# A nanobody interface with a bacterial SH3 domain-containing protein

The starting design was a 120-residue nanobody that used all three complementarity-determining regions (CDRs) to meet its target, an SH3 domain-containing protein from Alphaproteobacteria.

Target sequence: MRKFMIALLGASVLAGAAEAYDGEQFVVCKLNPLGDNFLALRSCGSTSCDVIRKLGPDTFVITMEPYATNGWREVIVQQSSQDWSYAGVKGWVYGKYICHVDLSE

Starting nanobody: QVQLQESGGGLVQPGGSLRLSCTASESILSMVILGWYRQISGKERELVARIKVRRNTKDYSDSVKGRFTITRDNTKNTVYLQMNSLKRGDTAVYYCNAVYRSGRVFYVIWGQGTQVTVSS

Folding the sequences together gives this model.
Amino acid sequence: MRKFMIALLGASVLAGAAEAYDGEQFVVCKLNPLGDNFLALRSCGSTSCDVIRKLGPDTFVITMEPYATNGWREVIVQQSSQDWSYAGVKGWVYGKYICHVDLSE
Amino acid sequence: QVQLQESGGGLVQPGGSLRLSCTASESILSMVILGWYRQISGKERELVARIKVRRNTKDYSDSVKGRFTITRDNTKNTVYLQMNSLKRGDTAVYYCNAVYRSGRVFYVIWGQGTQVTVSS
């Protein structure tokens, strides 16, 4: 019996984060091709943090949490849209420049 | 630490079938991904099949679609690869793979591999 249960009434609902968030696929989007044309992958969730990789348009990532923190999202970089190894580089990106990939099956 | 043990490899003729098994030392219901990869001699390890555990969605490489089926038995903590219509090009070491999350880290785990040889 999986429990999450009965307590649903009271839990008020702590944002129920947390049951085994596997991550969701996003893709780098909304970059200006005439500008820098990349999204910085940073060592932490701030513009003051070091850039550890530059992500081009159409780079796929897996999010580590269901929501952003101060606009930043921790992600794992995918080698392709089919890379579900979870073995890629981790870092933080500004969430405005990643778009959810619709997983309609 | 989670451990994976494969079995079921062997020698088989073209057109034949094998079923690989992979038993985990902990519950497979707690995993993010269960999968099978293979390494053909002289090539990099490549995906064969995987299950995304939460939604029970399955993916297959194009080279095995329609011939291979990934399944699992949660009560035995075992994932299977049923391989039908085997071809010489399926000869490889097959590795079981799992991904699980603990805290903020996704851990990627491999079995030791089992040899499948398709030869007449």
């Amino acid at each position: 019996m999986r429990k999450f249960m009965i307590a649903l009434l009271g839990a008020s609902v702590l944002a129920g984060a947390a049951e085994a968030y596997d991550g969701e696929q996003f893709v780098v989007c909304k970059l200006n091709p005439l500008g820098d044309n990349f999204l910085a992958l940073r060592s932490c969730g701030s513009t003051s943090c070091d850039v550890i990789r530059k992500l081009g348009p159409d780079t796929f990532v897996i999010t580590m949490e269901p929501y952003a923190t101060n606009g930043w999202r921790e992600v794992i970089v995918q080698q392709s849209s089919q890379d579900w190894s979870y073995a890629g580089v981790k870092g933080w990106v500004y969430g405005k420049y990643i778009c959810h990939v619709d997983l309609s099956e | 630490q989670v451990q994976l043990q494969e079995s079921g490899g062997g020698l088989v003729q073209p057109g034949g079938s094998l079923r690989l098994s992979c038993t985990a030392s902990e519950s497979i219901l707690s995993m993010v991904i269960l999968g099978w990869y293979r390494q053909i001699s002289g090539k990099e390890r490549e995906l064969v099949a995987r299950i995304k555990v939460r939604r029970n969605t399955k993916d297959y490489s194009d080279s095995v679609k329609g011939r291979f089926t990934i399944t699992r038995d949660n009560t035995k903590n075992t994932v299977y690869l049923q391989m039908n219509s085997l071809k010489r090009g399926d000869t490889a070491v097959y590795y079981c793979n799992a991904v699980y999350r603990s805290g903020r880290v996704f851990y990627v785990i491999w079995g030791q591999g089992t040899q499948v040889t398709v030869s007449s």

The nanobody's CDR1 and CDR3 surrounded target Tyr86, CDR2 lay against target Trp84, and arginines reached the target's acidic Asp22, Glu65 and Glu74. Numbering runs sequentially along each chain and follows no antibody scheme.

All structures were computed, and every binding outcome was a prediction drawn from them, with nothing measured. Each variant carried two swaps in the nanobody and was compared with the reference, the best design up to that point.

## The loops around target Asp22 and Tyr86

The first variant combined V32A, at a valine resting on target Asp22 and Tyr86, with G103D, at a glycine with no lasting contact. The predicted interface became far weaker. No reliable binding geometry emerged, perhaps because the added aspartate brought negative charge toward an acidic surface.

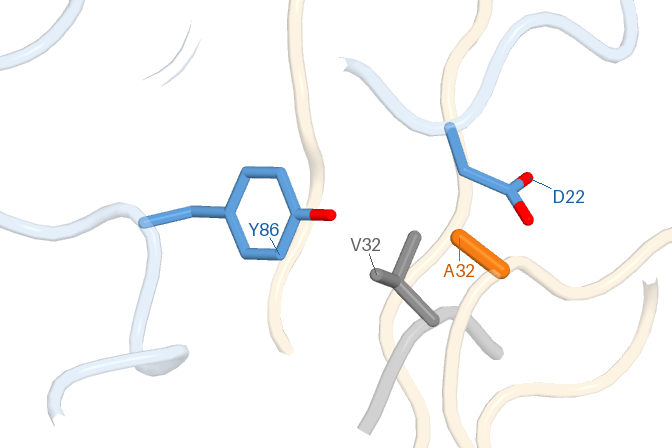
V32A beside target Asp22 and Tyr86, with the old side chain gray, the new one orange and target residues blue. These views use one predicted model apiece and draw its polar contacts as dashes; a bond that most other predictions lack is treated as absent in the text.

V32H altered the same valine, while R50I replaced an arginine that lay on target Trp84 and hydrogen-bonded to the backbone of target Gln82. Modelling suggested that the pair severely hindered recognition. The nanobody could not be placed with confidence; histidine may have crowded its site, although the two effects were inseparable.

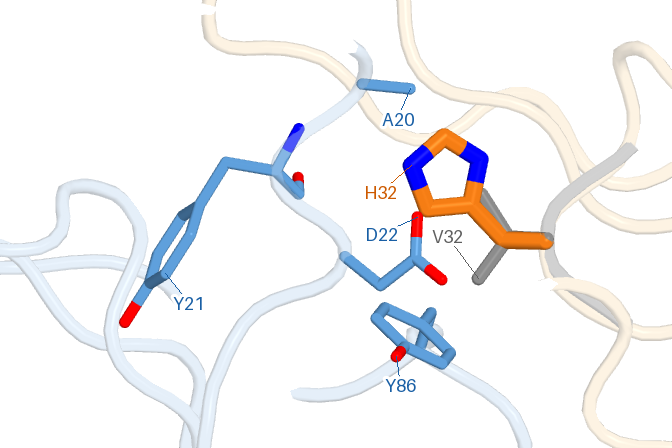
V32H overlaid on the reference pose, near target Asp22 and Tyr86.

R104I removed salt bridges to target Glu65 and Glu74, and F106V removed a ring lying against target Asp22, Met64, Ile76 and Tyr86. The variant showed a large loss in predicted affinity and no dependable pose. Valine was plausibly too small to cover the phenylalanine's largely hydrophobic patch.

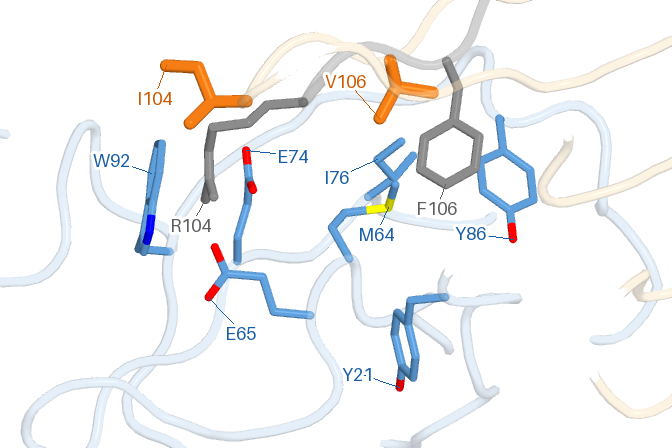
F106V and R104I with target Met64, Glu65, Glu74, Ile76 and Tyr86.

I33V trimmed a side chain touching target Tyr86, and R54K replaced an arginine that engaged target Ala20 and formed a salt bridge with target Asp22. Given these swaps, the nanobody was expected to bind better, and it became the reference. Its Val33 retained the tyrosine contact, while Lys54 paired with target Glu19. Either an easier fit or the new charge pairing could have contributed.

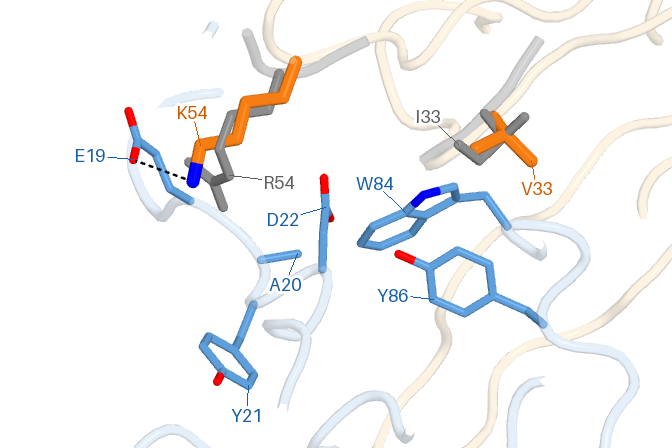
R54K and I33V with target Glu19, Asp22, Trp84 and Tyr86.

## The arginines and the CDR3 ring

R50K and R104K substituted lysines for the arginines facing target Gln82 and Trp84 and target Glu65 and Glu74, respectively. Their computed effect was to reduce binding sharply, leaving the pose uncertain. Both charges were conserved, and the contacts offered no clear explanation.

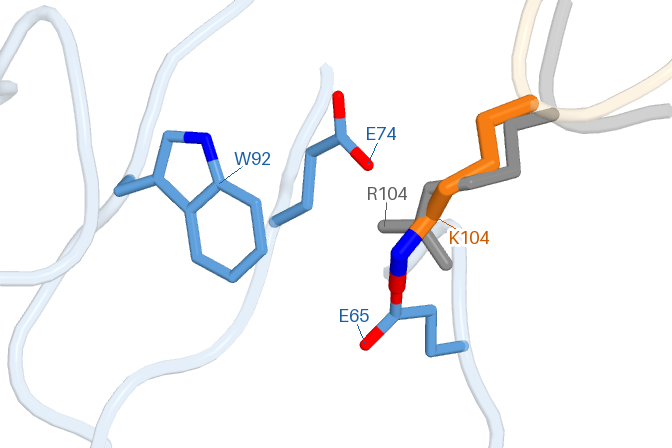
R104K with target Glu65, Glu74 and Trp92.

R101S shortened an arginine that paired with target Glu65 and hydrogen-bonded to the target backbone at Tyr21 and Met64; V108I enlarged a valine on target Tyr86. Predicted target engagement fell far below that of the reference. No convincing complex formed, possibly because serine could not span the arginine's polar partners.

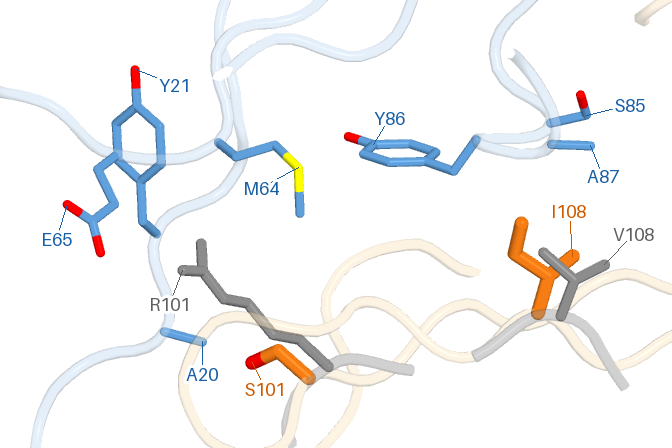
V108I and R101S with target Tyr21, Met64, Glu65 and Tyr86.

R101G removed that same side chain entirely, while R50F exchanged the arginine at target Gln82 and Trp84 for a ring. The modelled interface became much weaker and had no settled geometry. Loss of the Arg101 network was again a likely cause, perhaps compounded by glycine's flexibility.

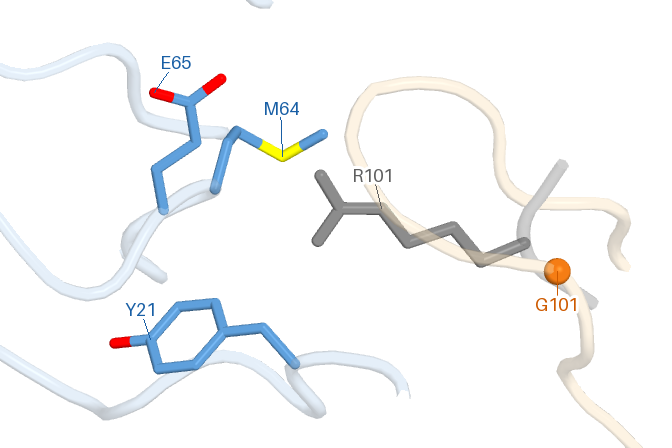
R101G with target Tyr21, Met64 and Glu65.

R55A changed an arginine without a steady partner, and F106Y added a hydroxyl to the ring against target Met64, Ile76 and Tyr86. The model indicated greatly impaired recognition, with no trustworthy pose. Burying an unpaired hydroxyl might have been costly, though the lost positive charge could also have mattered.

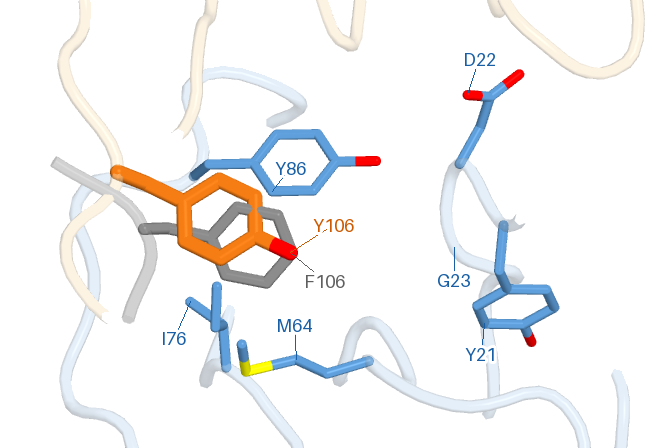
F106Y with target Asp22, Met64, Ile76 and Tyr86.

V32Y and F106I altered two residues that both touched target Asp22 and Tyr86. Predicted affinity dropped steeply, and the binding mode was unresolved. Tyrosine may have been too bulky at one site, and branched isoleucine a poor substitute for a flat ring at the other.

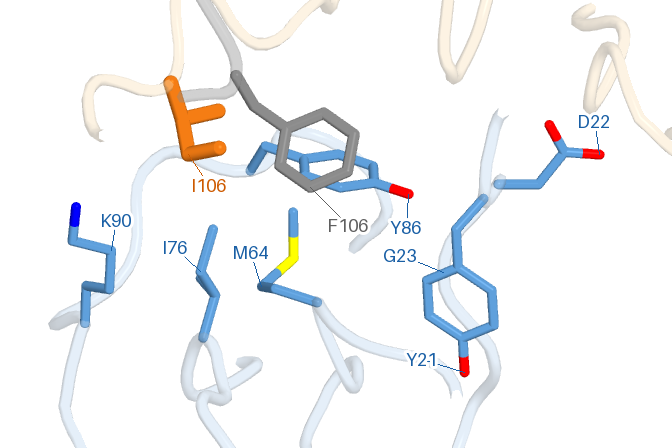
F106I with target Asp22, Met64, Ile76 and Tyr86.

R50Q replaced the arginine contacting target Gln82 and Trp84, and T57D changed a threonine with no regular contact. The nanobody was expected to bind about as well as the reference, which was retained. Its Gln50 still lay on the tryptophan but lost the hydrogen bond, and Asp57 approached the like-charged target Glu105. That hydrogen bond therefore seemed dispensable.

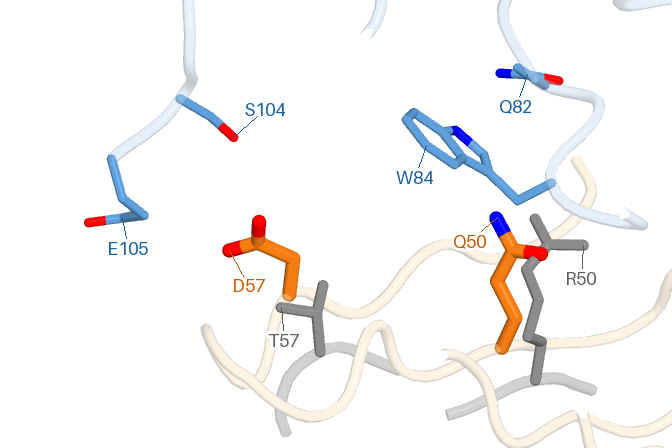
R50Q and T57D with target Gln82, Trp84 and Glu105.

R101Y and F106M replaced both the arginine bridging to target Glu65 and the ring on target Met64, Ile76 and Tyr86. Together they cut computed binding drastically. No reliable pose remained, consistent with disruption of CDR3's polar contacts, its packing, or both.

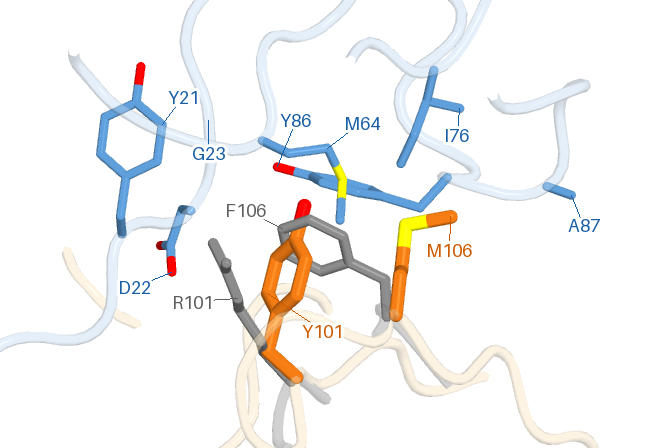
F106M and R101Y overlaid on the reference pose, near target Tyr21, Met64, Ile76 and Tyr86.

## The surface around target Trp84

R50F and K52L placed hydrophobic side chains where two basic residues had lain against target Trp84. Predicted engagement improved, and this variant became the reference. Both new residues touched the tryptophan, and Phe50 packed against target Gln82 in place of the hydrogen bond. Nanobody Val33, Lys54 and Arg55 gained packing with target Trp84, Asp22 and Leu103, respectively, while Val108 left target Tyr86.

Nonpolar neighbours probably suited the indole ring better than charged ones, which are costly to remove from water. The result also pointed to R101G as the liability in the earlier R50F variant.

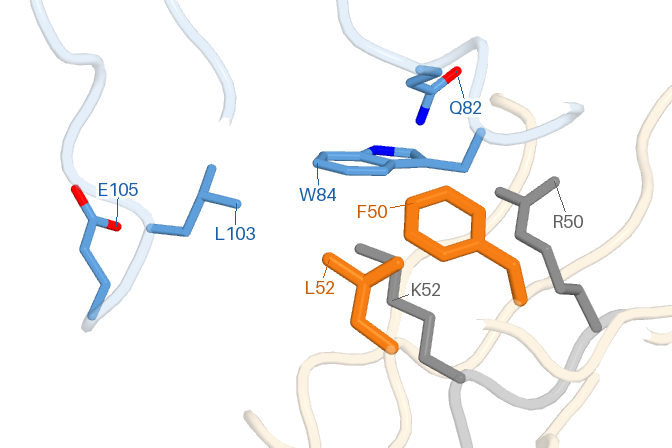
R50F and K52L with target Gln82, Trp84 and Leu103.

L52F enlarged the new leucine on target Trp84, and K54N neutralised a lysine that now engaged target Ala20 and Asp22. The predicted interface became far weaker. Phe52 stayed on the tryptophan, but Asn54 offered target Asp22 a hydrogen bond instead of a salt bridge. CDR1 also lost packing as framework contacts appeared, suggesting that extra bulk or lost charge had unsettled the fit.

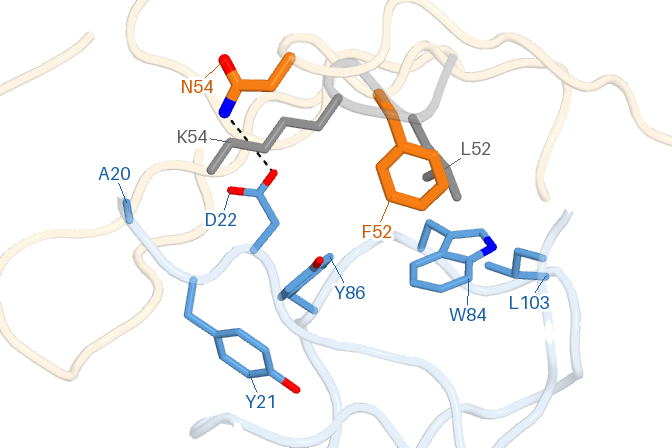
K54N and L52F with target Ala20, Asp22 and Trp84.

V33F enlarged the valine touching target Trp84 and Tyr86, while F50L removed the ring on target Gln82 and Trp84. Modelling suggested much poorer recognition and yielded no credible pose. A ring at nanobody position 33 apparently could not stand in for one at 50.

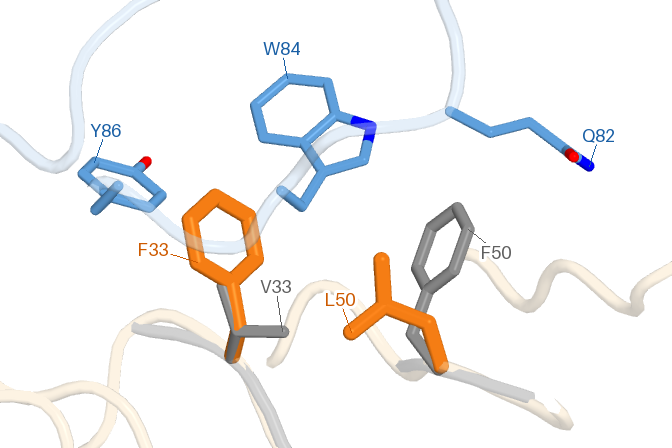
V33F and F50L overlaid on the reference pose, near target Gln82, Trp84 and Tyr86.

V33F was next paired with M31R, at a methionine that only grazed target Asp22. The loss in predicted affinity was large. Arg31 remained peripheral and Phe33 touched both target aromatics, but the nanobody shifted, separating its Asp59 from target Gln82 and its Phe106 from target Asp22. Despite new polar contacts elsewhere, the larger ring seemed poorly accommodated.

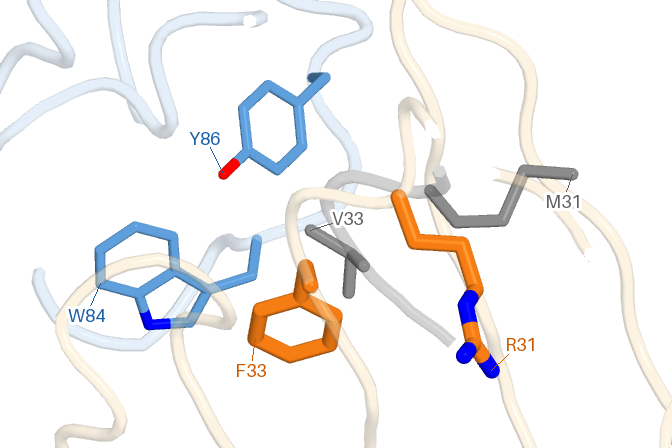
V33F and M31R with target Trp84 and Tyr86.

## CDR3 and its neighbours

V32A and F106H changed the valine and phenylalanine that shared target Asp22 and Tyr86. With these swaps, the nanobody was expected to bind worse. Ala32 kept only target Asp22, and His106 only target Tyr86. The smaller, more polar ring probably matched target Met64 and Ile76 less well.

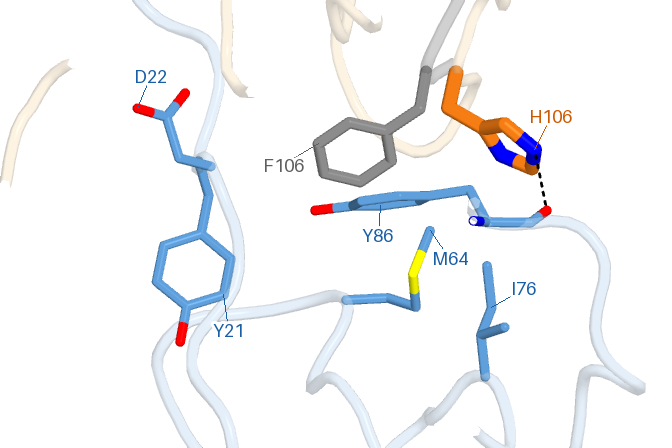
F106H with target Asp22, Met64, Ile76 and Tyr86.

K54R restored arginine opposite target Ala20 and Asp22, and R104G deleted the side chain bridging target Glu65 and Glu74. The pair left computed binding essentially as it was, and neither swap was kept. Arg54 preserved its salt bridge, while Gly104 merely brushed the target; Val108 regained target Tyr86 and Phe106 lost target Ile76. The Arg104 bridges appeared nonessential here, although K54R might have offset their loss.

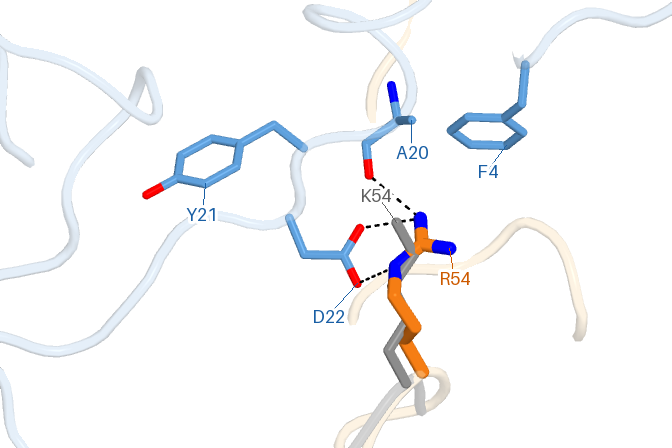
K54R with target Ala20, Tyr21 and Asp22.

V99L lengthened a valine on target Tyr86, and G103F added a ring at a glycine lacking a stable contact. Predicted engagement was greatly reduced, with no well-defined complex. Crowding of the tyrosine or loss of a glycine-dependent loop shape could have been responsible.

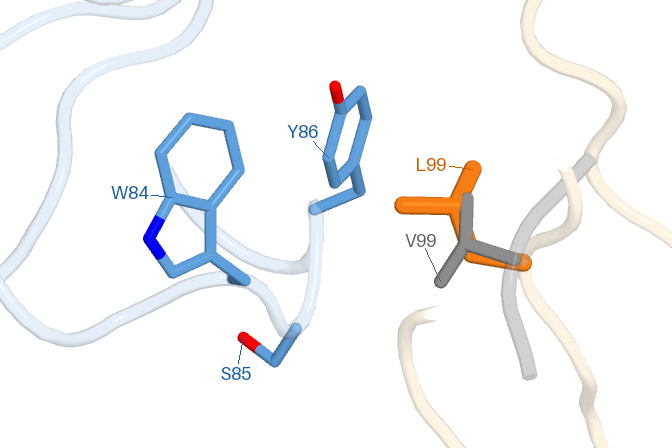
V99L with target Trp84, Ser85 and Tyr86.

V32A again shortened the valine on target Asp22 and Tyr86, this time alongside Y107V, at a tyrosine with no persistent target contact. The predicted interface became stronger, and both swaps were kept. Ala32 touched only the aspartate, Val107 had no steady partner, and the backbone of Arg104 regained a hydrogen bond to target Lys90. These contacts explained little, though CDR3 may have settled differently. Tolerance of alanine here made G103D the likelier problem in the first variant.

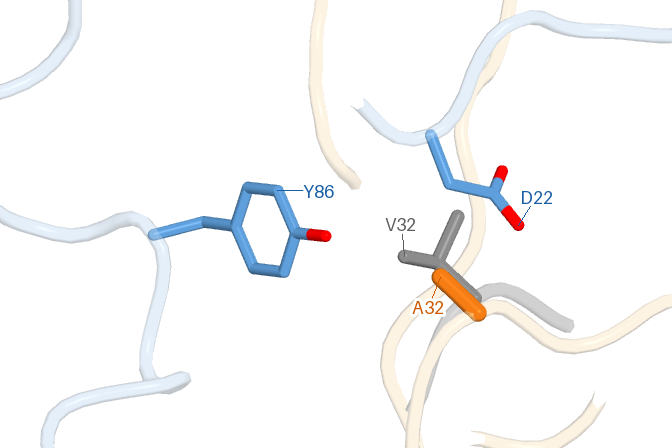
V32A with target Asp22 and Tyr86.

## The interface as a whole

That last variant was the best overall. It carried V32A, I33V, R50F, K52L, R54K and Y107V, and was predicted to bind far better than the starting design.

Final nanobody: QVQLQESGGGLVQPGGSLRLSCTASESILSMAVLGWYRQISGKERELVAFILVKRNTKDYSDSVKGRFTITRDNTKNTVYLQMNSLKRGDTAVYYCNAVYRSGRVFVVIWGQGTQVTVSS

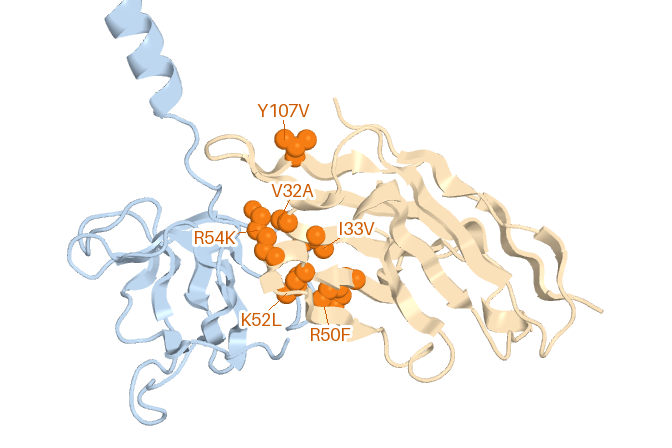
The final complex, with the target pale blue, the nanobody pale orange and side chains that differ from the start as orange spheres.

The predictions favored close hydrophobic packing around target Trp84 and Tyr86, bordered by positive charge. On the nanobody, this meant phenylalanine at 50 and leucine at 52 for the tryptophan, compact residues at 32, 33 and 99, and phenylalanine at 106 across target Met64, Ile76 and Tyr86. The preferred polar partners were lysine or arginine at 54 for target Asp22, and arginine at 101 for target Glu65 and the nearby backbone. Nanobody Arg104 supplied further salt bridges but appeared less essential.

The predictions disfavored replacing nanobody Arg101 or Phe106, and enlarging positions 32 or 33. Single variants also cautioned against a ring at 52, a neutral residue at 54 or a larger one at 99, and neither replacement of Gly103 fared well. Because swaps always came in pairs, the preferences that recurred with different partner swaps were the best supported.